# Reading a minibinder interface on a putative pre-16S rRNA nuclease

The surface covered by the binder consists of a short target strand, the loop leading into it and parts of nearby helices, where hydrophobic side chains lie among charged ones. It belongs to a putative pre-16S rRNA nuclease from Planctomycetia, and the sequence may represent one domain of that protein.

Target: MSDATPSVLPASGRLAGIDYGTVRIGVAISDPSQMLSSPLENYNRGDLKADERFFRRLVEEERLVGFVVGLPIHLDGSESQKSTEARTFGDWLQQLTNLPVVYYDERFTSLEAGRLLEGARLTKKKRKQRLDKLAAQILLAGYLESSRRHEAAQGLDDRPSG

Starting design, a 68-residue minibinder: EDLLGRYVIRVFIEPAEEGRYRLEVFVRRKGDEDPINKFEGQITREQIESLLRYVKREIIKFIRKVNQ

Co-folded model of the target and the binder:
Amino acid sequence: MSDATPSVLPASGRLAGIDYGTVRIGVAISDPSQMLSSPLENYNRGDLKADERFFRRLVEEERLVGFVVGLPIHLDGSESQKSTEARTFGDWLQQLTNLPVVYYDERFTSLEAGRLLEGARLTKKKRKQRLDKLAAQILLAGYLESSRRHEAAQGLDDRPSG
Amino acid sequence: EDLLGRYVIRVFIEPAEEGRYRLEVFVRRKGDEDPINKFEGQITREQIESLLRYVKREIIKFIRKVNQ
Repeated sequence: MSDATPSVLPASGRLAGIDYGTVRIGVAISDPSQMLSSPLENYNRGDLKADERFFRRLVEEERLVGFVVGLPIHLDGSESQKSTEARTFGDWLQQLTNLPVVYYDERFTSLEAGRLLEGARLTKKKRKQRLDKLAAQILLAGYLESSRRHEAAQGLDDRPSG
Repeated sequence: EDLLGRYVIRVFIEPAEEGRYRLEVFVRRKGDEDPINKFEGQITREQIESLLRYVKREIIKFIRKVNQ
């Protein structure tokens, strides 16, 4: 039995985290062992050909093996218009690059981001300038941590995330 | 590494969950208070040396791009 939708990313190789937007796309990157994350770029979208060129170049230069695309789902679990657009974009990335794409629920990153931003004590002005890069890094970090939690949680009771 | 002399790189390694360490690396231009790049994740003890080497390479690439 094979699924047409790749729900599993390679266990090694560089992943890109994608914070979808209609005007700008935040991009973060992992190391090849998928332990670290860092922000990479705030890409200002162009026409389809410009976007195509950017992502093909990104895959080649960073030797990506897959993408993690954030889904801005409503807190109650329902799909938003932006979440539907993000899925369409992720499907386009898969067709363009022939790399697997995984969608990651941003509700968890929103809660984690709030706590991290409060702890960082960033000024309000610098916070506004850095949100796109931070959002992509945070969702990628959340995905990487979530993968480890699935491995670790097999022998543990439910616990508050902390 | 003369280009690195214009930047401050700070490495933090702290125990985290069992057998793992939280690694954070901040890149900041001298004179600035806020970092311009950050590497973050949880790693094993066996990975510390190789991941720090990776981070060093990435910082060099980043600094070259910023100075183009």

Every structure here is computed, and every change in binding is a prediction rather than a measurement. Each round is compared with the working design, the best sequence so far, which is initially the starting design. Substitutions are always in the binder.

## Round 1: L23->F + K38->S

Binder L23, in the second strand, rests on target L36. Binder K38, in the third strand, hydrogen-bonds to the backbone of target Q137. The pair is predicted to be very harmful and is not kept. The variant has no dependable binding pose, so its contacts cannot be read, and either substitution could be responsible.

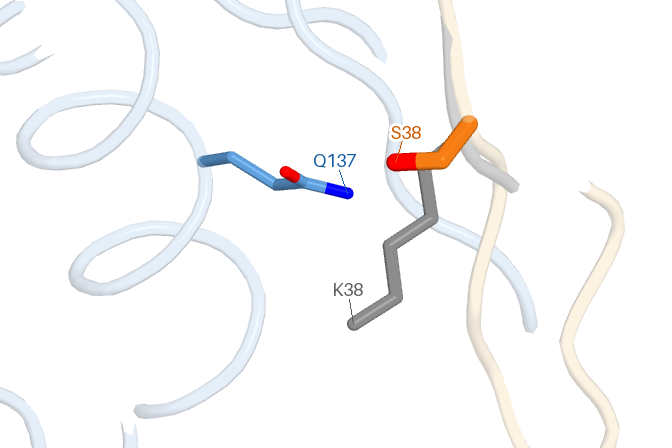
K38->S near target Q137, overlaid on the earlier pose, with the old side chain gray, the new one orange and the target blue. In every panel, a dashed line is a polar contact in that particular model; the text counts only contacts that most of the models share.

## Round 2: E40->T + G41->Y + Q42->W

These positions are consecutive in the third strand. E40 forms a backbone-to-backbone hydrogen bond with target S37, while G41 grazes target M35 and L36, and Q42 grazes target M35 and R148. The prediction is strongly harmful, and the working design stands. No convincing complex emerges. Two large rings may crowd the strand pairing, though neither is tested alone.

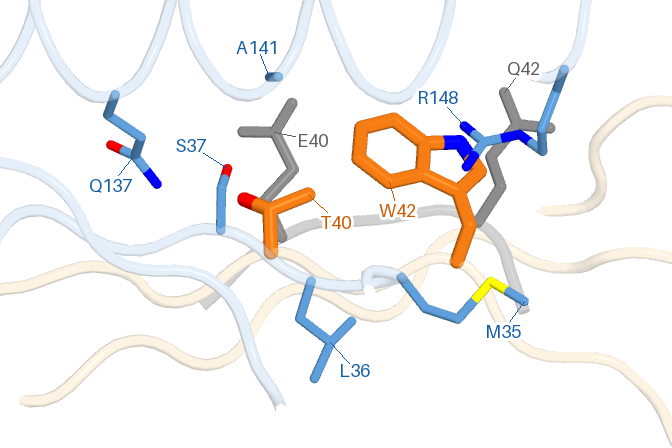
E40->T and Q42->W overlaid on the earlier pose, near target M35, L36, S37 and R148.

## Round 3: R20->Y + D34->E + L51->P

Binder R20 lies against target R148 despite their like charges. D34, in a loop, forms salt bridges with target K126 and R130, and L51, in the helix, contacts target M35 and L36. This set is predicted to be severely harmful and is dropped. The pose becomes uncertain. Proline is a plausible culprit because it disrupts helical hydrogen bonding, but the three effects cannot be separated.

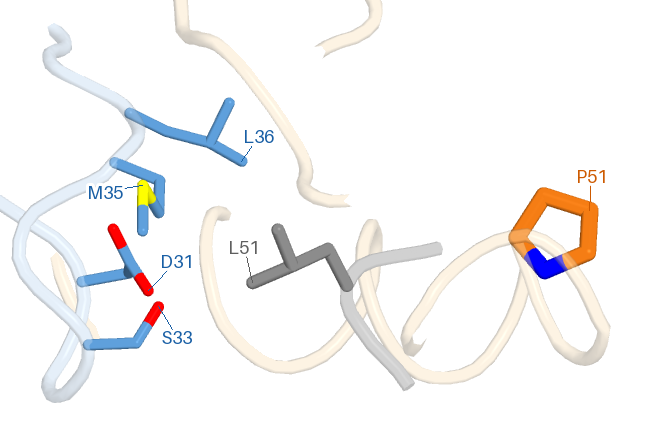
L51->P overlaid on the earlier pose, beside target D31, S33, M35 and L36.

## Round 4: L23->Y

Here the leucine resting on target L36 is changed alone. Tyrosine is predicted to be very harmful, so leucine stays. The binder finds no reliable placement. As with phenylalanine in round 1, a rigid aromatic ring may fit poorly in the space leucine occupies.

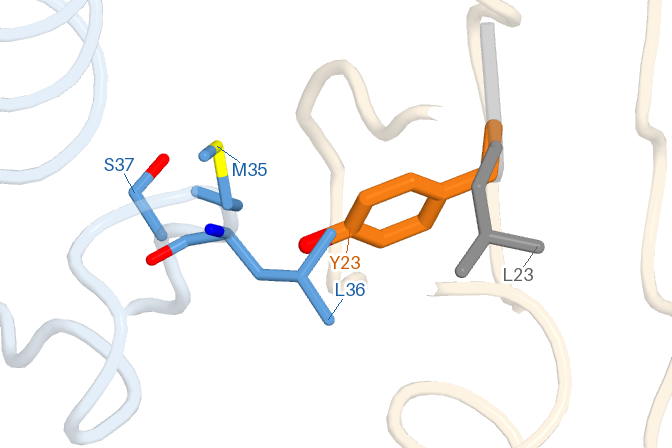
L23->Y overlaid on the earlier pose, near target M35, L36 and S37.

## Round 5: N37->T + V55->F

N37, in the third strand, only brushes target S38 and P39, and helical V55 only brushes target L36. Together the substitutions are predicted to be highly harmful, and both are discarded. There is no trustworthy pose, and such light original contacts do not explain the loss. Phenylalanine might disturb the binder's own packing.

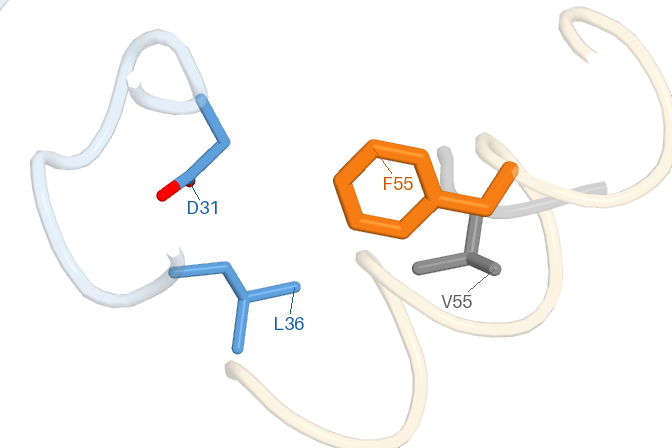
V55->F overlaid on the earlier pose, near target D31 and L36.

## Round 6: L51->V + Y54->K

Both residues lie on the helix. L51 covers target M35 and L36, while Y54 hydrogen-bonds to target R14 and lies against target D31 and P32. A large harmful effect is predicted, leaving the working design unchanged. No pose is well supported. Valine has less reach, and lysine replaces a flat ring with a positive charge near an arginine, so both could weaken this patch.

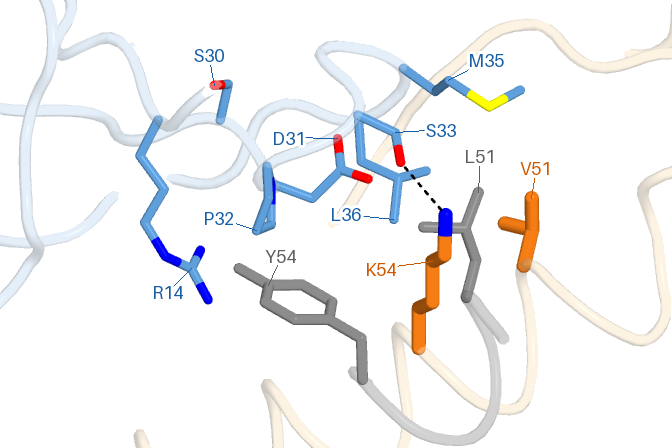
Y54->K and L51->V with target R14, D31, P32, M35 and L36.

## Round 7: L23->I

Leucine's partner is again target L36, and the replacement has the same size and similar hydrophobicity. Isoleucine is predicted to be very harmful and is rejected. The complex cannot be placed with confidence. Because isoleucine branches closer to the backbone, this result and the aromatic ones suggest that position 23 depends on leucine's particular shape.

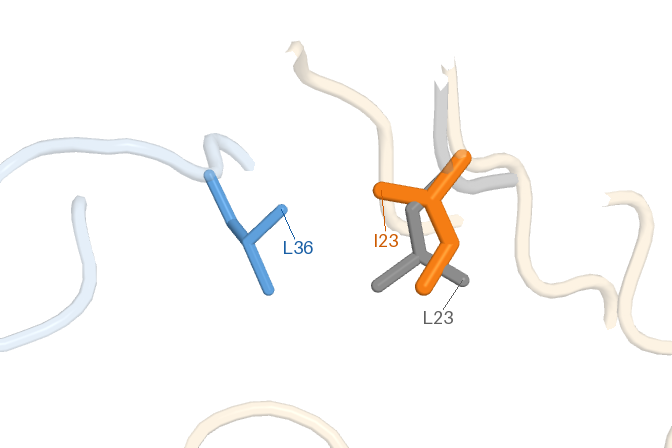
L23->I overlaid on the earlier pose, beside target L36.

## Round 8: E40->D

This substitution keeps the charge but shortens the residue whose backbone pairs with target S37. It is predicted to be strongly harmful, and glutamate remains. No dependable pose results. Aspartate has the same backbone groups but is a poor strand former, which may undermine the pairing.

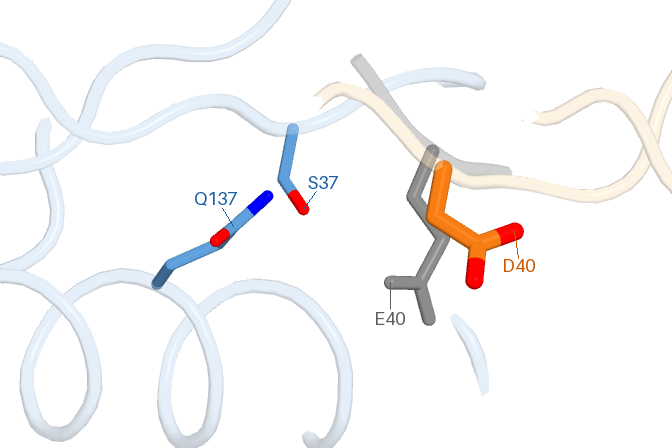
E40->D overlaid on the earlier pose, near target S37 and Q137.

## Round 9: E40->F + V55->L

E40 supplies the backbone bond to target S37, and V55 sits at the fringe of target L36. The combination is predicted to be very harmful and is set aside. Its placement is unreliable. Both replacements are larger, so crowding is possible at either site.

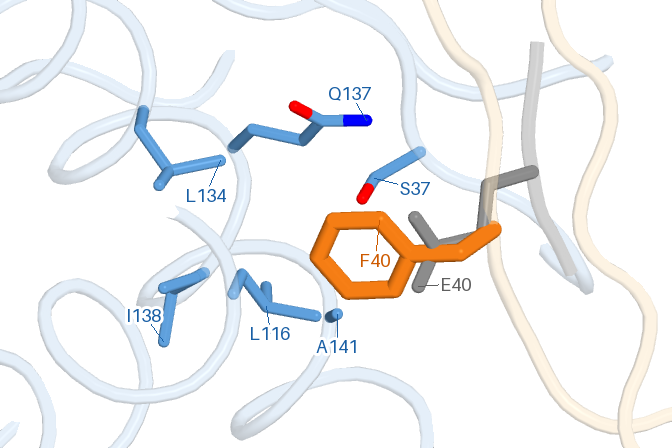
E40->F with target S37, L116, L134 and Q137.

## Round 10: E58->K

Helical E58 forms a salt bridge with target R14 but also lies close to the like-charged target E62. Reversing its charge is predicted to be severely harmful, so the starting design still stands. No clear pose is found. Losing the bridge may contribute, but with both charges nearby on the target, charge alone is an uncertain explanation.

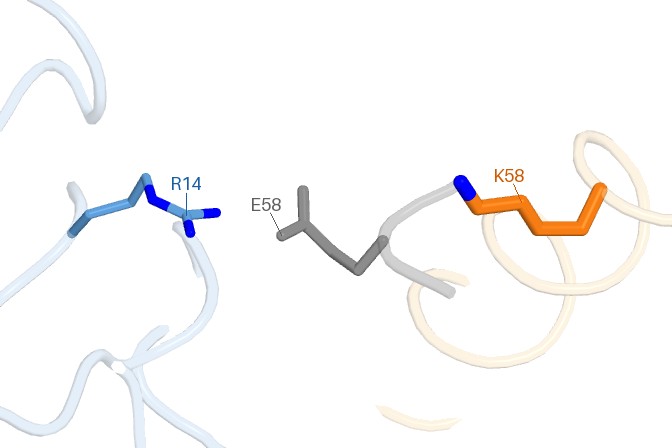
E58->K overlaid on the earlier pose, near target R14.

## Round 11: K38->Q

The lysine that bonds to the backbone of target Q137 is now changed alone. Glutamine is predicted to be very helpful, and this variant becomes the working design.

Q38 hydrogen-bonds to target R130 and rests on target L134. A neutral amide can accept a hydrogen bond from arginine where lysine would be repelled, which probably explains the gain. Elsewhere, binder K61 comes near the like-charged target R14.

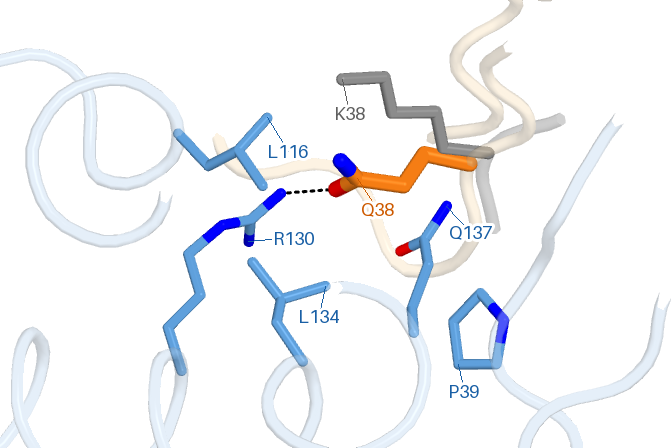
K38->Q with target P39, L116, R130, L134 and Q137.

## Round 12: R20->E + Q38->Y + V55->Y

R20 lies against target R148, Q38 engages target R130 and L134, and V55 grazes target L36. The trio is predicted to be highly harmful and is not adopted. No credible pose remains. Glutamate might be expected to suit R148, but any benefit could be masked by losing the glutamine or by enlarging position 55.

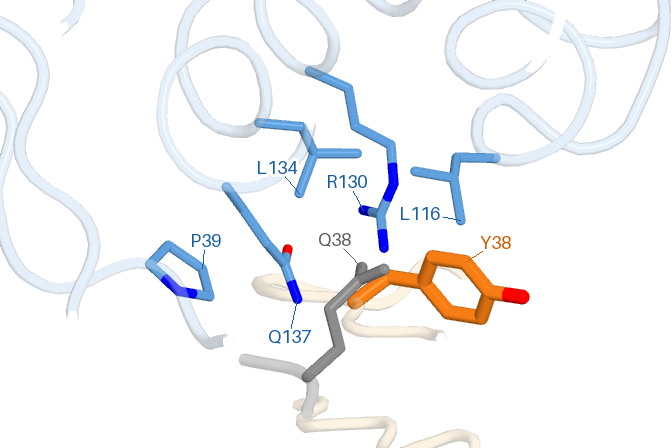
Q38->Y overlaid on the earlier pose, near target L116, R130, L134 and Q137.

## Round 13: Y54->F

In the working design, Y54 hydrogen-bonds to target R14 and the backbone of target S30, and packs against target R14, D31, P32 and L36. Removing its hydroxyl is predicted to be harmful, so tyrosine stays.

Phenylalanine still contacts R14, D31 and P32, but both hydrogen bonds and the L36 contact disappear. The ring appears to provide most of the packing, with the hydroxyl anchoring it.

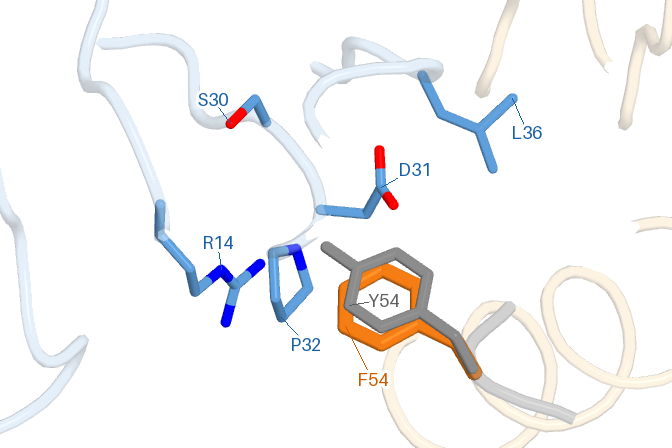
Y54->F with target R14, S30, D31, P32 and L36.

## Round 14: D34->E + E40->V

D34 now only skims target L122, K126 and R130. E40 pairs with target S37 and touches target L116. This pair is predicted to be helpful, and both substitutions enter the working design.

The longer E34 reaches L122, V40 keeps both of its predecessor's contacts, and binder Q38 gains hydrogen bonds to target Q137, including its backbone. Valine favors strands and suits a leucine neighbor, which would fit the result with aspartate in round 8. Neither substitution can be credited alone.

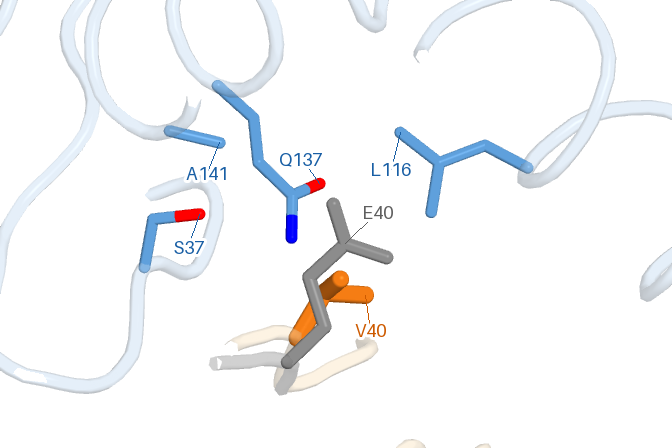
E40->V with target S37, L116, Q137 and A141.

## Round 15: L51->Q + Y54->R

L51 rests on target D31, M35 and L36. Y54 bonds to target R14 and contacts target D31, P32 and L36. The predicted effect is very harmful, and neither change is kept.

Q51 merely grazes the loop, R54 retains only D31, and binder E58 loses its bridge to R14. New contacts, from binder P35 to target R130 and from binder Q42 to target E145, do not make up for this. Polar, flexible side chains probably cover this loop poorly.

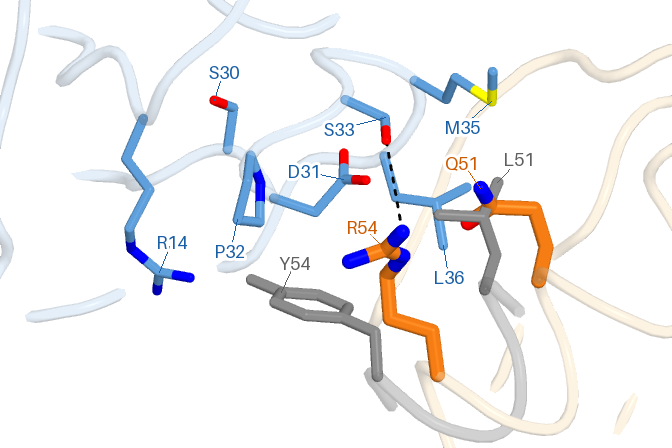
Y54->R and L51->Q with target R14, D31, P32, M35 and L36.

## Round 16: R20->I + F39->T

R20 sits near the like-charged target R148, and F39, in the third strand, lies on target S38. The two changes are predicted to be harmful, so the working design is retained.

I20 hardly reaches R148. T39 hydrogen-bonds to S38 and touches target L36, while binder Q38 loses contact with target P39. Removing a repulsion and adding a hydrogen bond may not offset the loss of two large side chains.

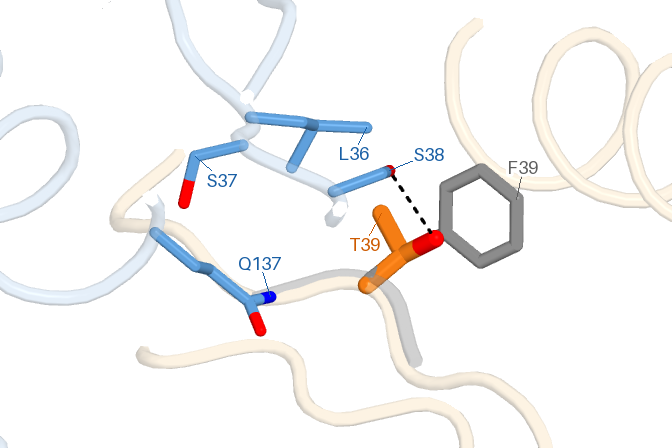
F39->T with target L36, S37, S38 and Q137.

## Round 17: F26->N

F26, in the second strand, lies against target G119. Asparagine is predicted to be harmless but brings no clear gain, and it is not carried forward. N26 has no lasting target contact, and binder P35 loses its contact with target A120. These contacts apparently contribute little.

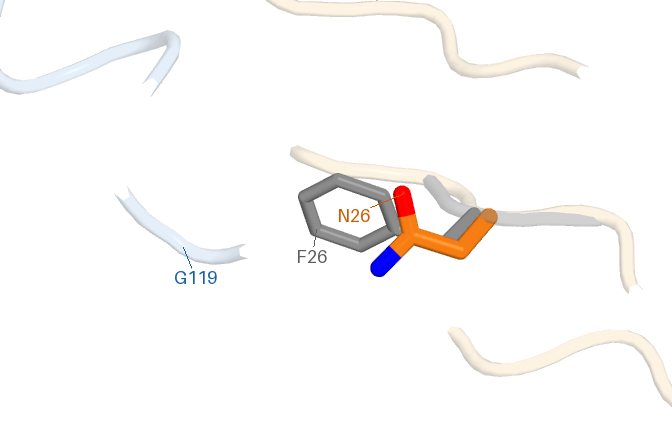
F26->N near target G119.

## Round 18: G5->S + E58->R + V66->E

G5, in a loop, and V66, in the helix, have no lasting target contacts. E58 bridges to target R14. The set is predicted to be helpful, and all three join the working design.

R58 forms a salt bridge with target E62 while sitting near the like-charged R14. S5 and E66 make no steady target contact. Binder Y54 regains its bond to the backbone of target S30 but loses its R14 bond and L36 contact, and binder E17 loses a bridge to target R149.

The E62 bridge may help, but it is not tested in isolation. Lysine at 58 fared very differently on the starting design, so arginine's geometry or the other substitutions may matter.

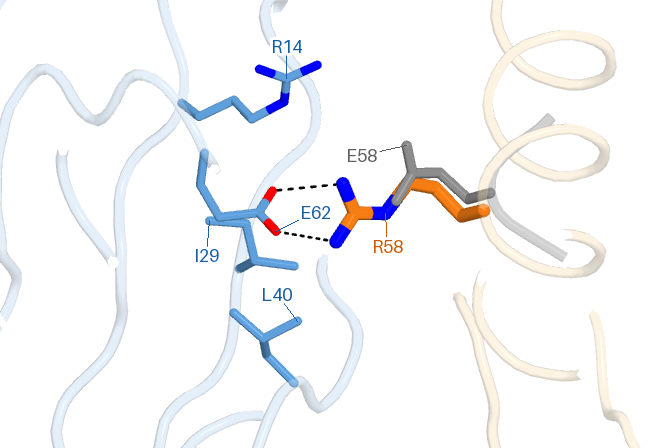
E58->R with target R14, I29, L40 and E62.

## What the predictions favor on this target

The best design carries G5->S + D34->E + K38->Q + E40->V + E58->R + V66->E. It has a confidently modelled interface and is predicted to bind far better than the start.

Final design: EDLLSRYVIRVFIEPAEEGRYRLEVFVRRKGDEEPINQFVGQITREQIESLLRYVKRRIIKFIRKENQ

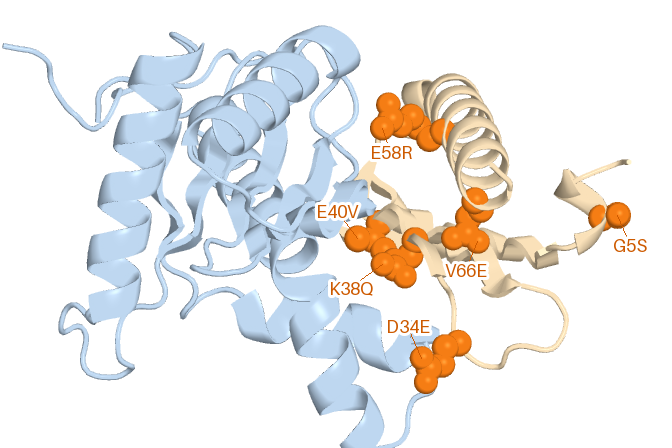
The final complex, with the target pale blue, the binder pale orange and the side chains that differ from the start as orange spheres.

The predictions favor a binder that pairs a strand with target S37 and covers the neighboring loop. For that loop, they favor leucine at binder position 23 against target L36, leucine at 51 against target M35 and L36, and tyrosine at 54, with its ring on target D31 and P32 and its hydroxyl available for hydrogen bonding.

Along the strand, glutamine at 38, facing target R130, L134 and Q137, gives the clearest predicted gain. Valine at 40 appears suited to target L116, and phenylalanine remains the choice at 39. At the edges, glutamate at 34 meets target L122 and K126, and arginine at 58 meets target E62, though both are supported only in combination. Position 26 appears tolerant.

The predictions argue against reshaping L23, removing the hydroxyl of Y54, or placing aspartate at 40 or lysine at 58. With less certainty, since these changes come in groups, they also disfavor polar or shorter residues at 51, positive ones at 54 and larger ones at 55.